User: The target is a bacterial PIN domain-containing protein, and the binder is a nanobody.

Target sequence: MKIYLDNCCFNRPFDDQLQLRILLESEAKLRIQENIRSGTFELVWSYILDYENSQNPFLERREQIIKWRRYSDKDIEENEEVLNIASMIMKHGIKKLDSLHLACAIEANTDYFLTTDDGVIKKAKYIKNIQIVDPIAFIKEVNI

Starting nanobody: EVQLVESGGGLVQAGGSLRLSCVASGIDIEKSLIAWYRQPPGNERDWVATIIGSLTNSADSVKGRFTVSRDNAKNTLYLQMNSLEPEDTATYYCWDYYKGIWGQGTLVTVSS

Predicted starting complex, target first:
Amino acid sequence: MKIYLDNCCFNRPFDDQLQLRILLESEAKLRIQENIRSGTFELVWSYILDYENSQNPFLERREQIIKWRRYSDKDIEENEEVLNIASMIMKHGIKKLDSLHLACAIEANTDYFLTTDDGVIKKAKYIKNIQIVDPIAFIKEVNI
Amino acid sequence: EVQLVESGGGLVQAGGSLRLSCVASGIDIEKSLIAWYRQPPGNERDWVATIIGSLTNSADSVKGRFTVSRDNAKNTLYLQMNSLEPEDTATYYCWDYYKGIWGQGTLVTVSS
């Protein structure tokens, strides 16, 4: 099973939340991460993840995200097909950066795109060739 | 050995322009993610601009004034700085994301 994690899915600190949803998302992320480390899930990487992480002001978080790149078996670089797919996705009102993330995941033949961005999830019905889910819905669907 | 060498810094009047260069050796700048950071006197390093592939971005504080570009044949990254303000005074560094390597920096001083 190939999965692509949107940048928001790599870390979520507990110290700024007491809400049940944030706690459940953090637990789901930990289970997903464990299954990536064990090889149960194949992690897809892309240049868009590195682009976002390069702008992260927090060195420790930046380094932790870079470590996840080493677990990936597929690392999508910029190419004409990615740019074309992203352009088509943008026509549904999805922002450029999110569209590039999705385009990379689609180019890699990814099964699931995981995100906590409700705006992207709400527009998932317009995106074919990949399942777009939040981490809680994902662990329920794959029963881990 | 991987090296990044910045140049083009100096003293400039407010409203002026400078072009910084970052010459890379030991890496292929076309296939890397290189960013510009700056360190104002007495402060931490702040992100300025990033380029990878056809994608570029810059910090809000410099957007519209600073432009990042590259010359693959010279293996060189550029930062074109226009409409400089005294607040832009800093040591400017280029940084290779994948290797985790910084250049030595080039000082830019903007006088009022």

How does this design sit on the target?

Advisor: All structures and binding outcomes here come from prediction, not measurement. Numbering is sequential along each chain, not an antibody scheme.

The nanobody lies across a mostly helical surface. In CDR2, I52, L55 and N57 surround target Y51, while binder S54 hydrogen-bonds to target E78. In CDR3, Y97 and Y98 both hydrogen-bond to target D50. L33 of CDR1 rests against target D50 and S54, and framework residues Y37 and W47 reach target R62 and Q55, respectively.

User: Taking that as the baseline, what do S54->V and Y98->E do together?

Advisor: The modelled interface deteriorates sharply. Binder V54 keeps the backbone hydrogen bond to target E78 but has no hydroxyl for the second bond. In CDR3, E98 forms a salt bridge with target R69, yet brings negative charge close to target D50, previously the tyrosine's hydrogen-bond partner. Either mutation could be costly, and new contacts from binder L33 and Y37 do not compensate.

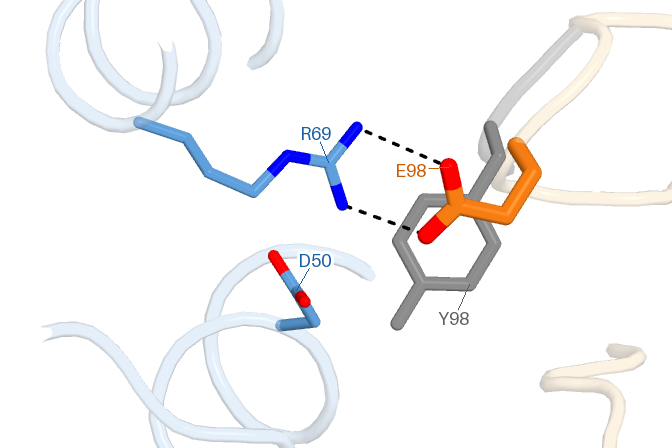
Y98->E is shown near target D50 and R69, with the old side chain gray, the new one orange and target residues blue. Here and below, any dashes link polar atoms that lie close in one sampled model; the text follows the consensus of the predictions, so the two can differ.

User: What about I52->L with N57->S, both in CDR2?

Advisor: The modelled interface deteriorates. L52 meets target Y47 and Y51 just as isoleucine does. S57 keeps the hydrogen bond to target Q55 and exchanges asparagine's packing against Y51 for a hydrogen bond, while binder T56 gains a backbone bond to Y51. Looser packing may be responsible, but the contacts give no clear explanation.

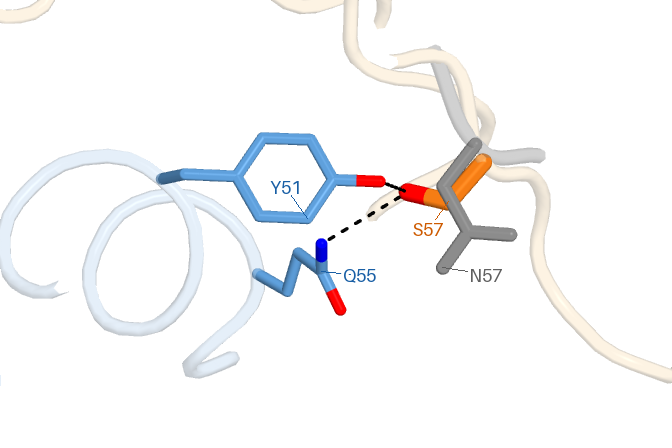
N57->S is shown with target Y51 and Q55.

User: And T56->S alone?

Advisor: This improves the modelled interface, and the variant becomes the baseline. Threonine only grazes target Y51, whereas S56 hydrogen-bonds to it through the binder's backbone. Removing a methyl group may let this part of CDR2 settle more easily against the tyrosine.

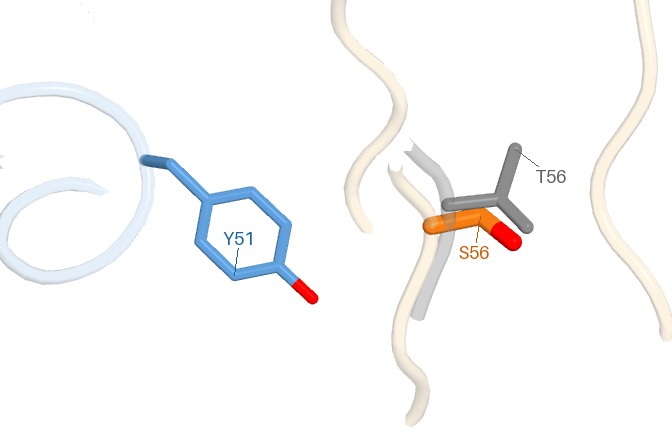
T56->S is shown beside target Y51.

User: How does L33->A with Y97->H fare?

Advisor: There is a large deterioration in the modelled interface. Leucine lies against target D50 and S54, but alanine scarcely reaches D50. H97 still touches target D50, N53 and I66, yet loses the tyrosine's hydrogen bonds to D50 and N53 and its contact with target S54. Shrinking both side chains probably leaves this patch poorly filled.

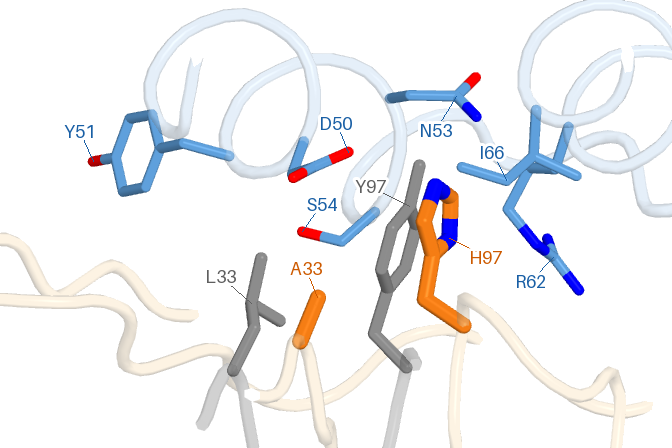
Y97->H and L33->A are shown around target D50, N53, S54 and I66.

User: What happens with L33->T and S54->K?

Advisor: The modelled interface deteriorates badly, and no reliable binding arrangement emerges. Threonine offers less nonpolar surface than leucine to target D50 and S54. Lysine might seem suited to target E78, but its long chain may not fit where serine bonds at close range. Both explanations are tentative.

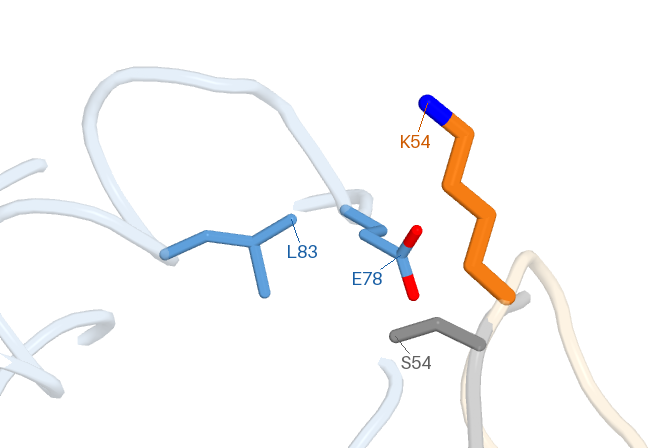
S54->K is shown near target E78 and L83.

User: And L33->H with S56->V?

Advisor: The modelled interface deteriorates here. H33 gains hydrogen bonds to target D50 and E77 and touches target Y47, but gives up leucine's contact with target S54. V56 loses the backbone bond to target Y51. Extra hydrogen bonds do not guarantee a gain, perhaps because polar groups must shed water to form them.

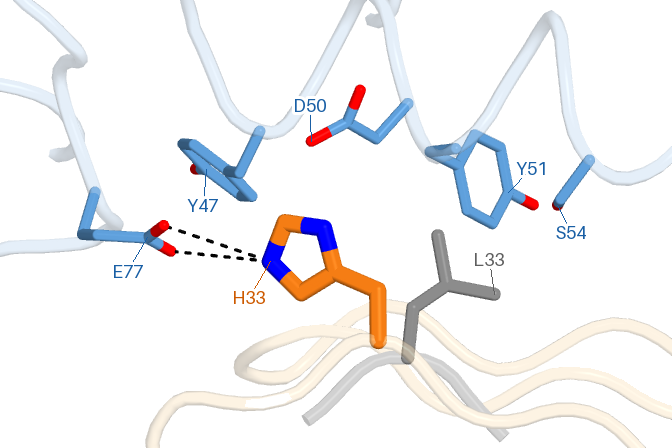
L33->H is shown among target Y47, D50, S54 and E77.

User: What do I52->F and W95->H do?

Advisor: The modelled interface is essentially unchanged, so the baseline stays. F52 preserves the contacts with target Y47 and Y51. In CDR3, H95 has no lasting partner, whereas tryptophan touches target S54. Binder T50 also loses its bond to target S54, and N57 its packing against Y51. The tryptophan may be dispensable, or the phenylalanine may offset these losses.

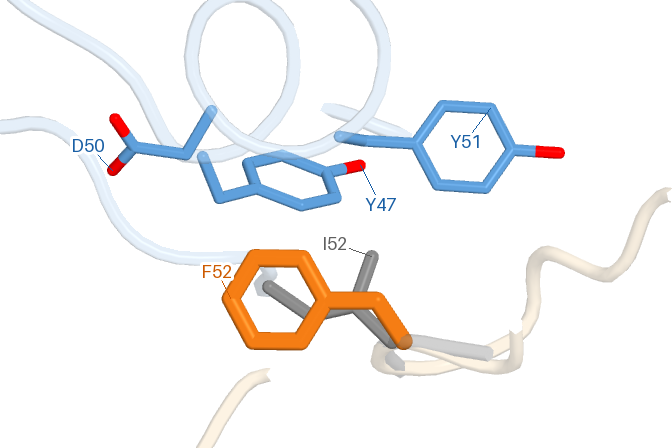
I52->F is shown with target Y47, D50 and Y51.

User: How about T50->S and Y97->P?

Advisor: The modelled interface deteriorates substantially. Binder S50, in CDR2, still hydrogen-bonds to target S54 but no longer leans on Y51. P97 merely brushes target I66, giving up the tyrosine's broad contact and both hydrogen bonds. That looks like the greater loss, though the two mutations are not separated.

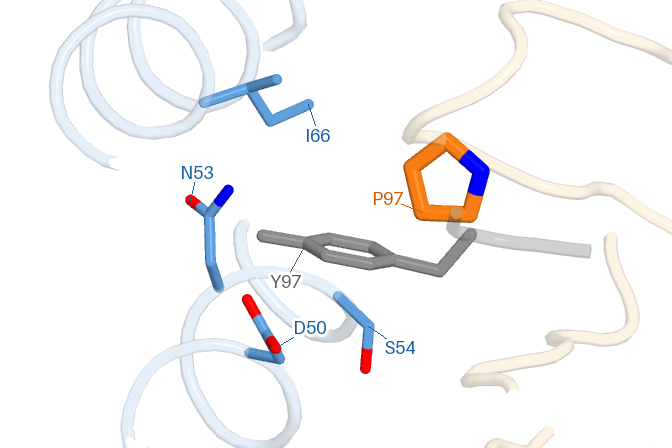
Y97->P is shown with target D50, N53, S54 and I66.

User: What comes of S56->T with K99->R?

Advisor: The modelled interface deteriorates. Restoring threonine removes the backbone bond to target Y51, while neither lysine nor arginine at CDR3 position 99 holds a target contact. The earlier single mutation at 56 makes threonine the likelier cause.

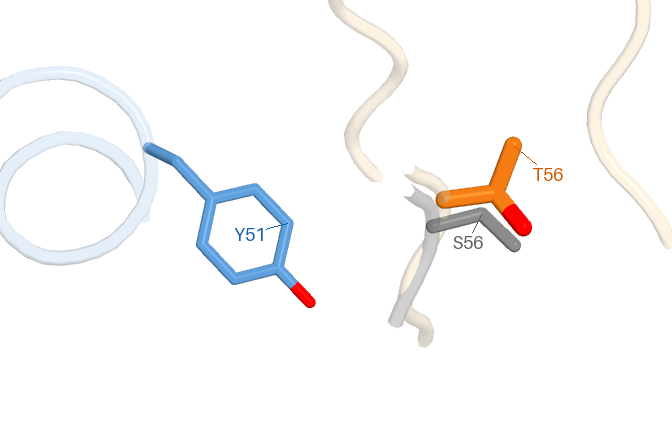
S56->T is shown next to target Y51.

User: And L33->I with Y98->F?

Advisor: The modelled interface deteriorates severely, and the nanobody cannot be placed reliably. Phenylalanine lacks the hydroxyl that Y98 offers target D50. Isoleucine branches nearer the backbone than leucine and may fit differently against target D50 and S54. Both mutations look conservative, but either could unsettle this patch.

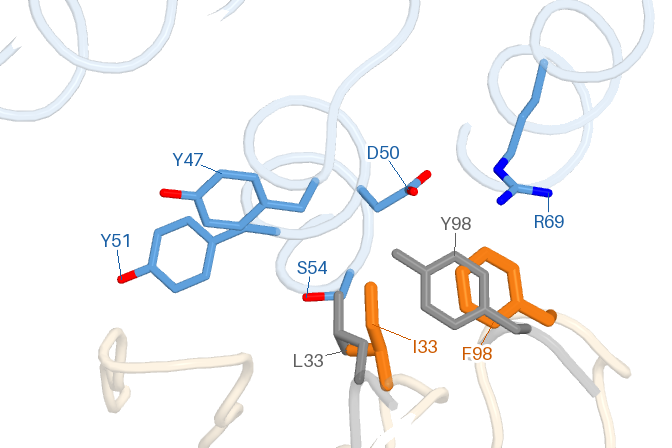
Y98->F and L33->I are shown near target D50, S54 and R69.

User: What does Y97->F do by itself?

Advisor: It makes the modelled interface deteriorate. The ring still lies against target D50, N53, S54 and I66, but the hydrogen bonds to D50 and N53 disappear. Since only the hydroxyl is removed, the tyrosine appears to contribute polar bonding as well as shape.

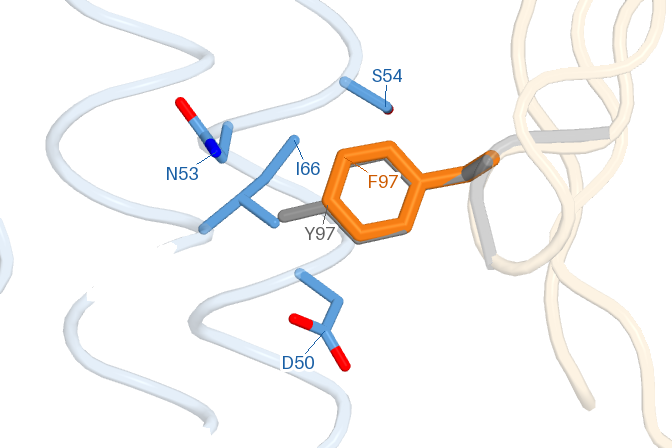
Y97->F is shown among target D50, N53, S54 and I66.

User: What about S56->L with Y97->K?

Advisor: A steep deterioration of the modelled interface follows, with no dependable placement. Lysine could in principle pair with target D50, but lacks the flat ring that spans the surface from there to I66. Leucine adds bulk where serine sits close to target Y51. Their separate effects are unknown.

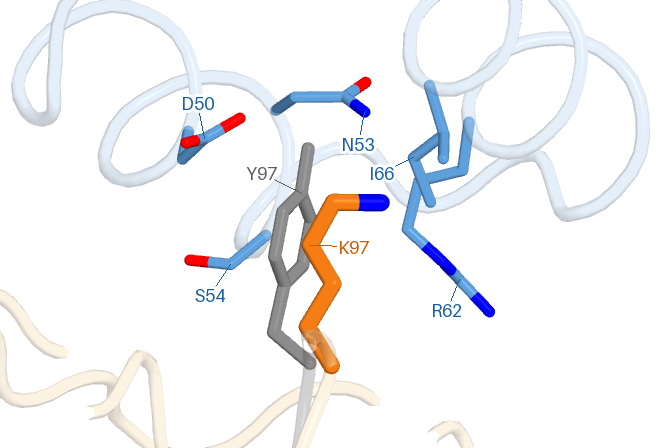
Y97->K is shown near target D50, N53 and I66, with the variant overlaid on the earlier design's pose.

User: How do G53->A and W95->P fare?

Advisor: The modelled interface improves, making this the baseline. In CDR2, glycine hardly reaches target E78, whereas alanine nestles against both Y47 and E78. P95 gives up tryptophan's contact with target S54, and binder Y97 loses its bond to D50 while keeping the one to N53. The added methyl may fill a gap, and both mutations could stiffen their loops, so neither gets sole credit.

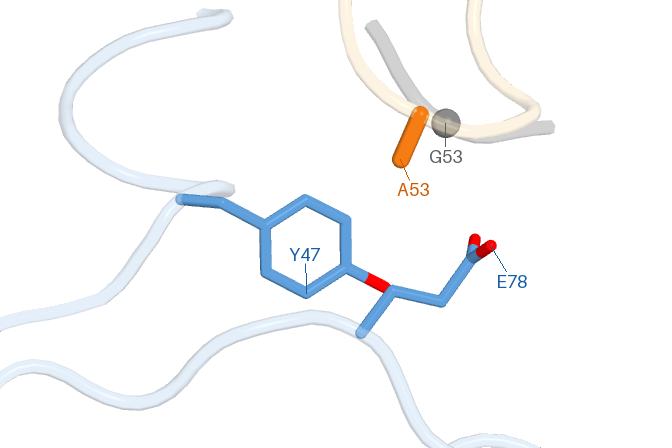
G53->A is shown with target Y47 and E78.

User: And I34->L with K99->R?

Advisor: The modelled interface improves, and both mutations join the baseline. Neither CDR1 position 34 nor CDR3 position 99 has a persistent target contact before or after, so contacts do not explain the gain. An indirect effect on loop shape is possible.

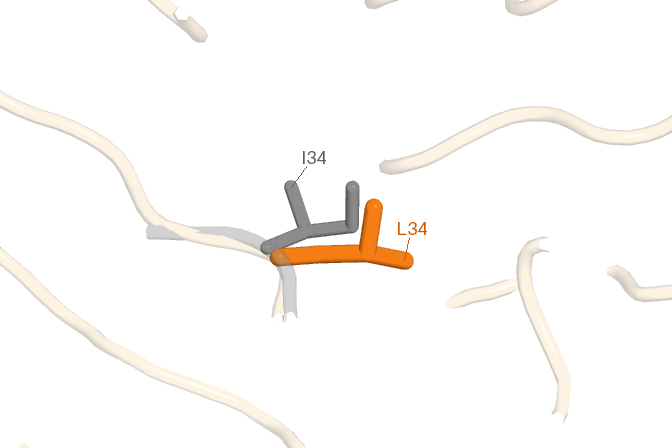
I34->L is shown, with no target residue near enough to draw.

User: What happens with S56->N and R99->K?

Advisor: The modelled interface holds about level, and the baseline is kept. N56 loses the backbone bond to target Y51, binder L55 gains contact with target Y47, and position 99 still has no steady partner. The bond at 56 therefore seems not to be essential in this setting.

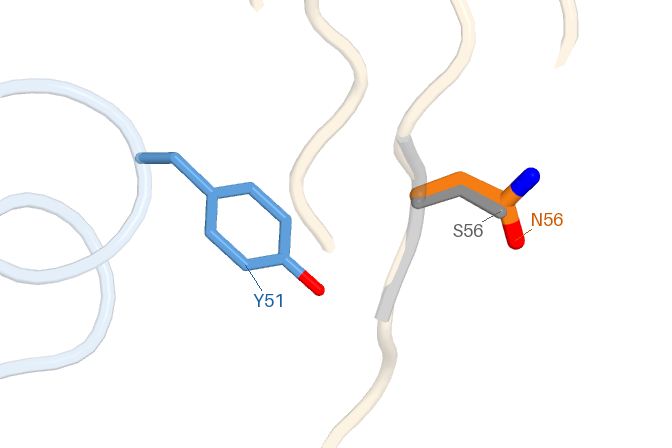
S56->N is shown beside target Y51.

User: How about S54->A with Y97->F?

Advisor: The modelled interface deteriorates greatly. Binder A54 loses both hydrogen bonds to target E78. F97 loses the bond to target N53 and the contacts with D50 and R62. The drop exceeds that for Y97->F alone, suggesting that the serine matters too, although the baselines differ.

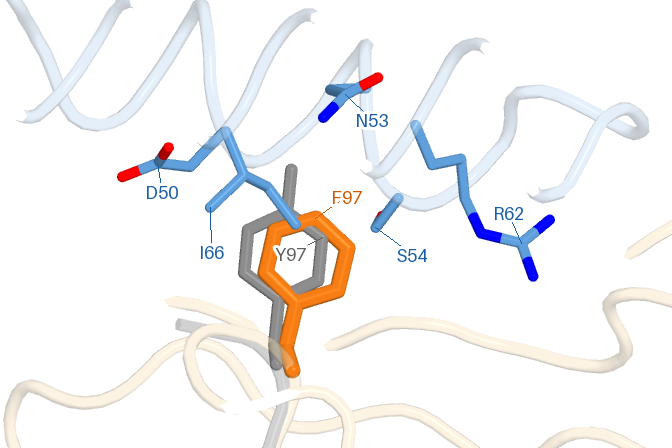
Y97->F is shown with target D50, N53, S54, R62 and I66.

User: And S56->L with N57->D?

Advisor: The modelled interface deteriorates heavily, leaving no trustworthy arrangement. Asparagine lies against target Y51 and Q55 and hydrogen-bonds to Q55. Aspartate has a similar shape, but is charged and cannot donate a side-chain hydrogen bond. Leucine at 56 may also crowd Y51, so the cause remains uncertain.

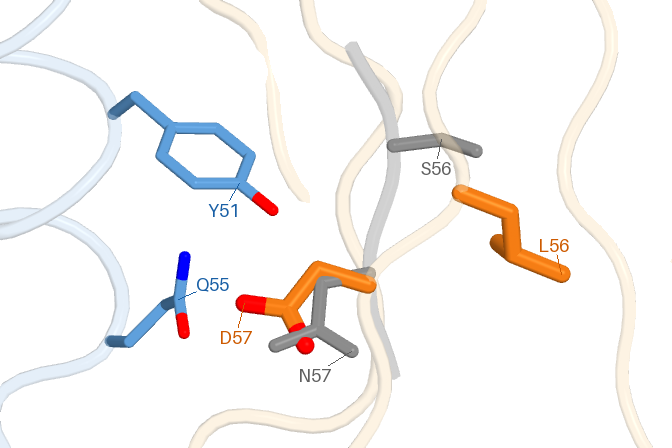
N57->D and S56->L are shown near target Y51 and Q55, with the variant overlaid on the earlier design's pose.

User: Which design is best overall?

Advisor: The one carrying I34->L, G53->A, T56->S, W95->P and K99->R. Its modelled interface is greatly improved over the start and is predicted with confidence.

Its sequence is: EVQLVESGGGLVQAGGSLRLSCVASGIDIEKSLLAWYRQPPGNERDWVATIIASLSNSADSVKGRFTVSRDNAKNTLYLQMNSLEPEDTATYYCPDYYRGIWGQGTLVTVSS

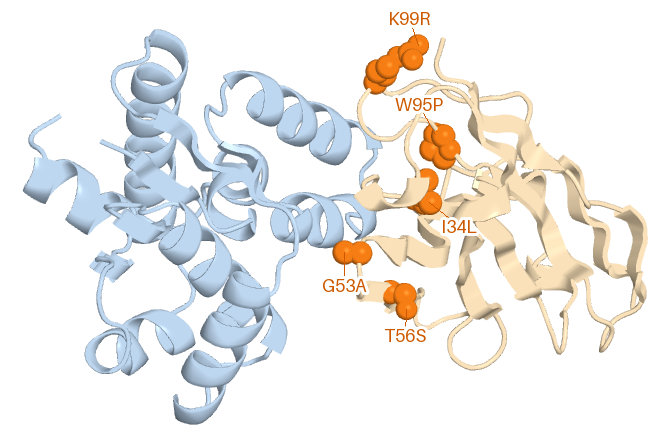
The whole final complex is shown with the target pale blue, the binder pale orange and side chains that differ from the start as orange spheres.

User: What does this target want from a binder?

Advisor: The predictions favor tyrosine at binder 97, with its ring spanning target D50 to I66 and its hydroxyl bonding to N53. Beside it, they favor Y98 against target D50 and R69, and L33 against target D50 and S54.

In CDR2, they favor small residues: A53 against target Y47 and E78, binder S54 bonding to E78, and S56 beside target Y51. Nonpolar side chains at 52 and 55 cover Y51, and neutral N57 bonds to target Q55. Binder Y37, W47 and T50 complete the contact with target S54, Q55 and R62, while 95 needs no large ring.

The predictions disfavor removing the ring or hydroxyl at 97, and branched side chains at 56. They also argue against replacing binder L33, S54, N57 or Y98, including with acidic residues near target D50 or Q55, though that evidence comes only from paired mutations.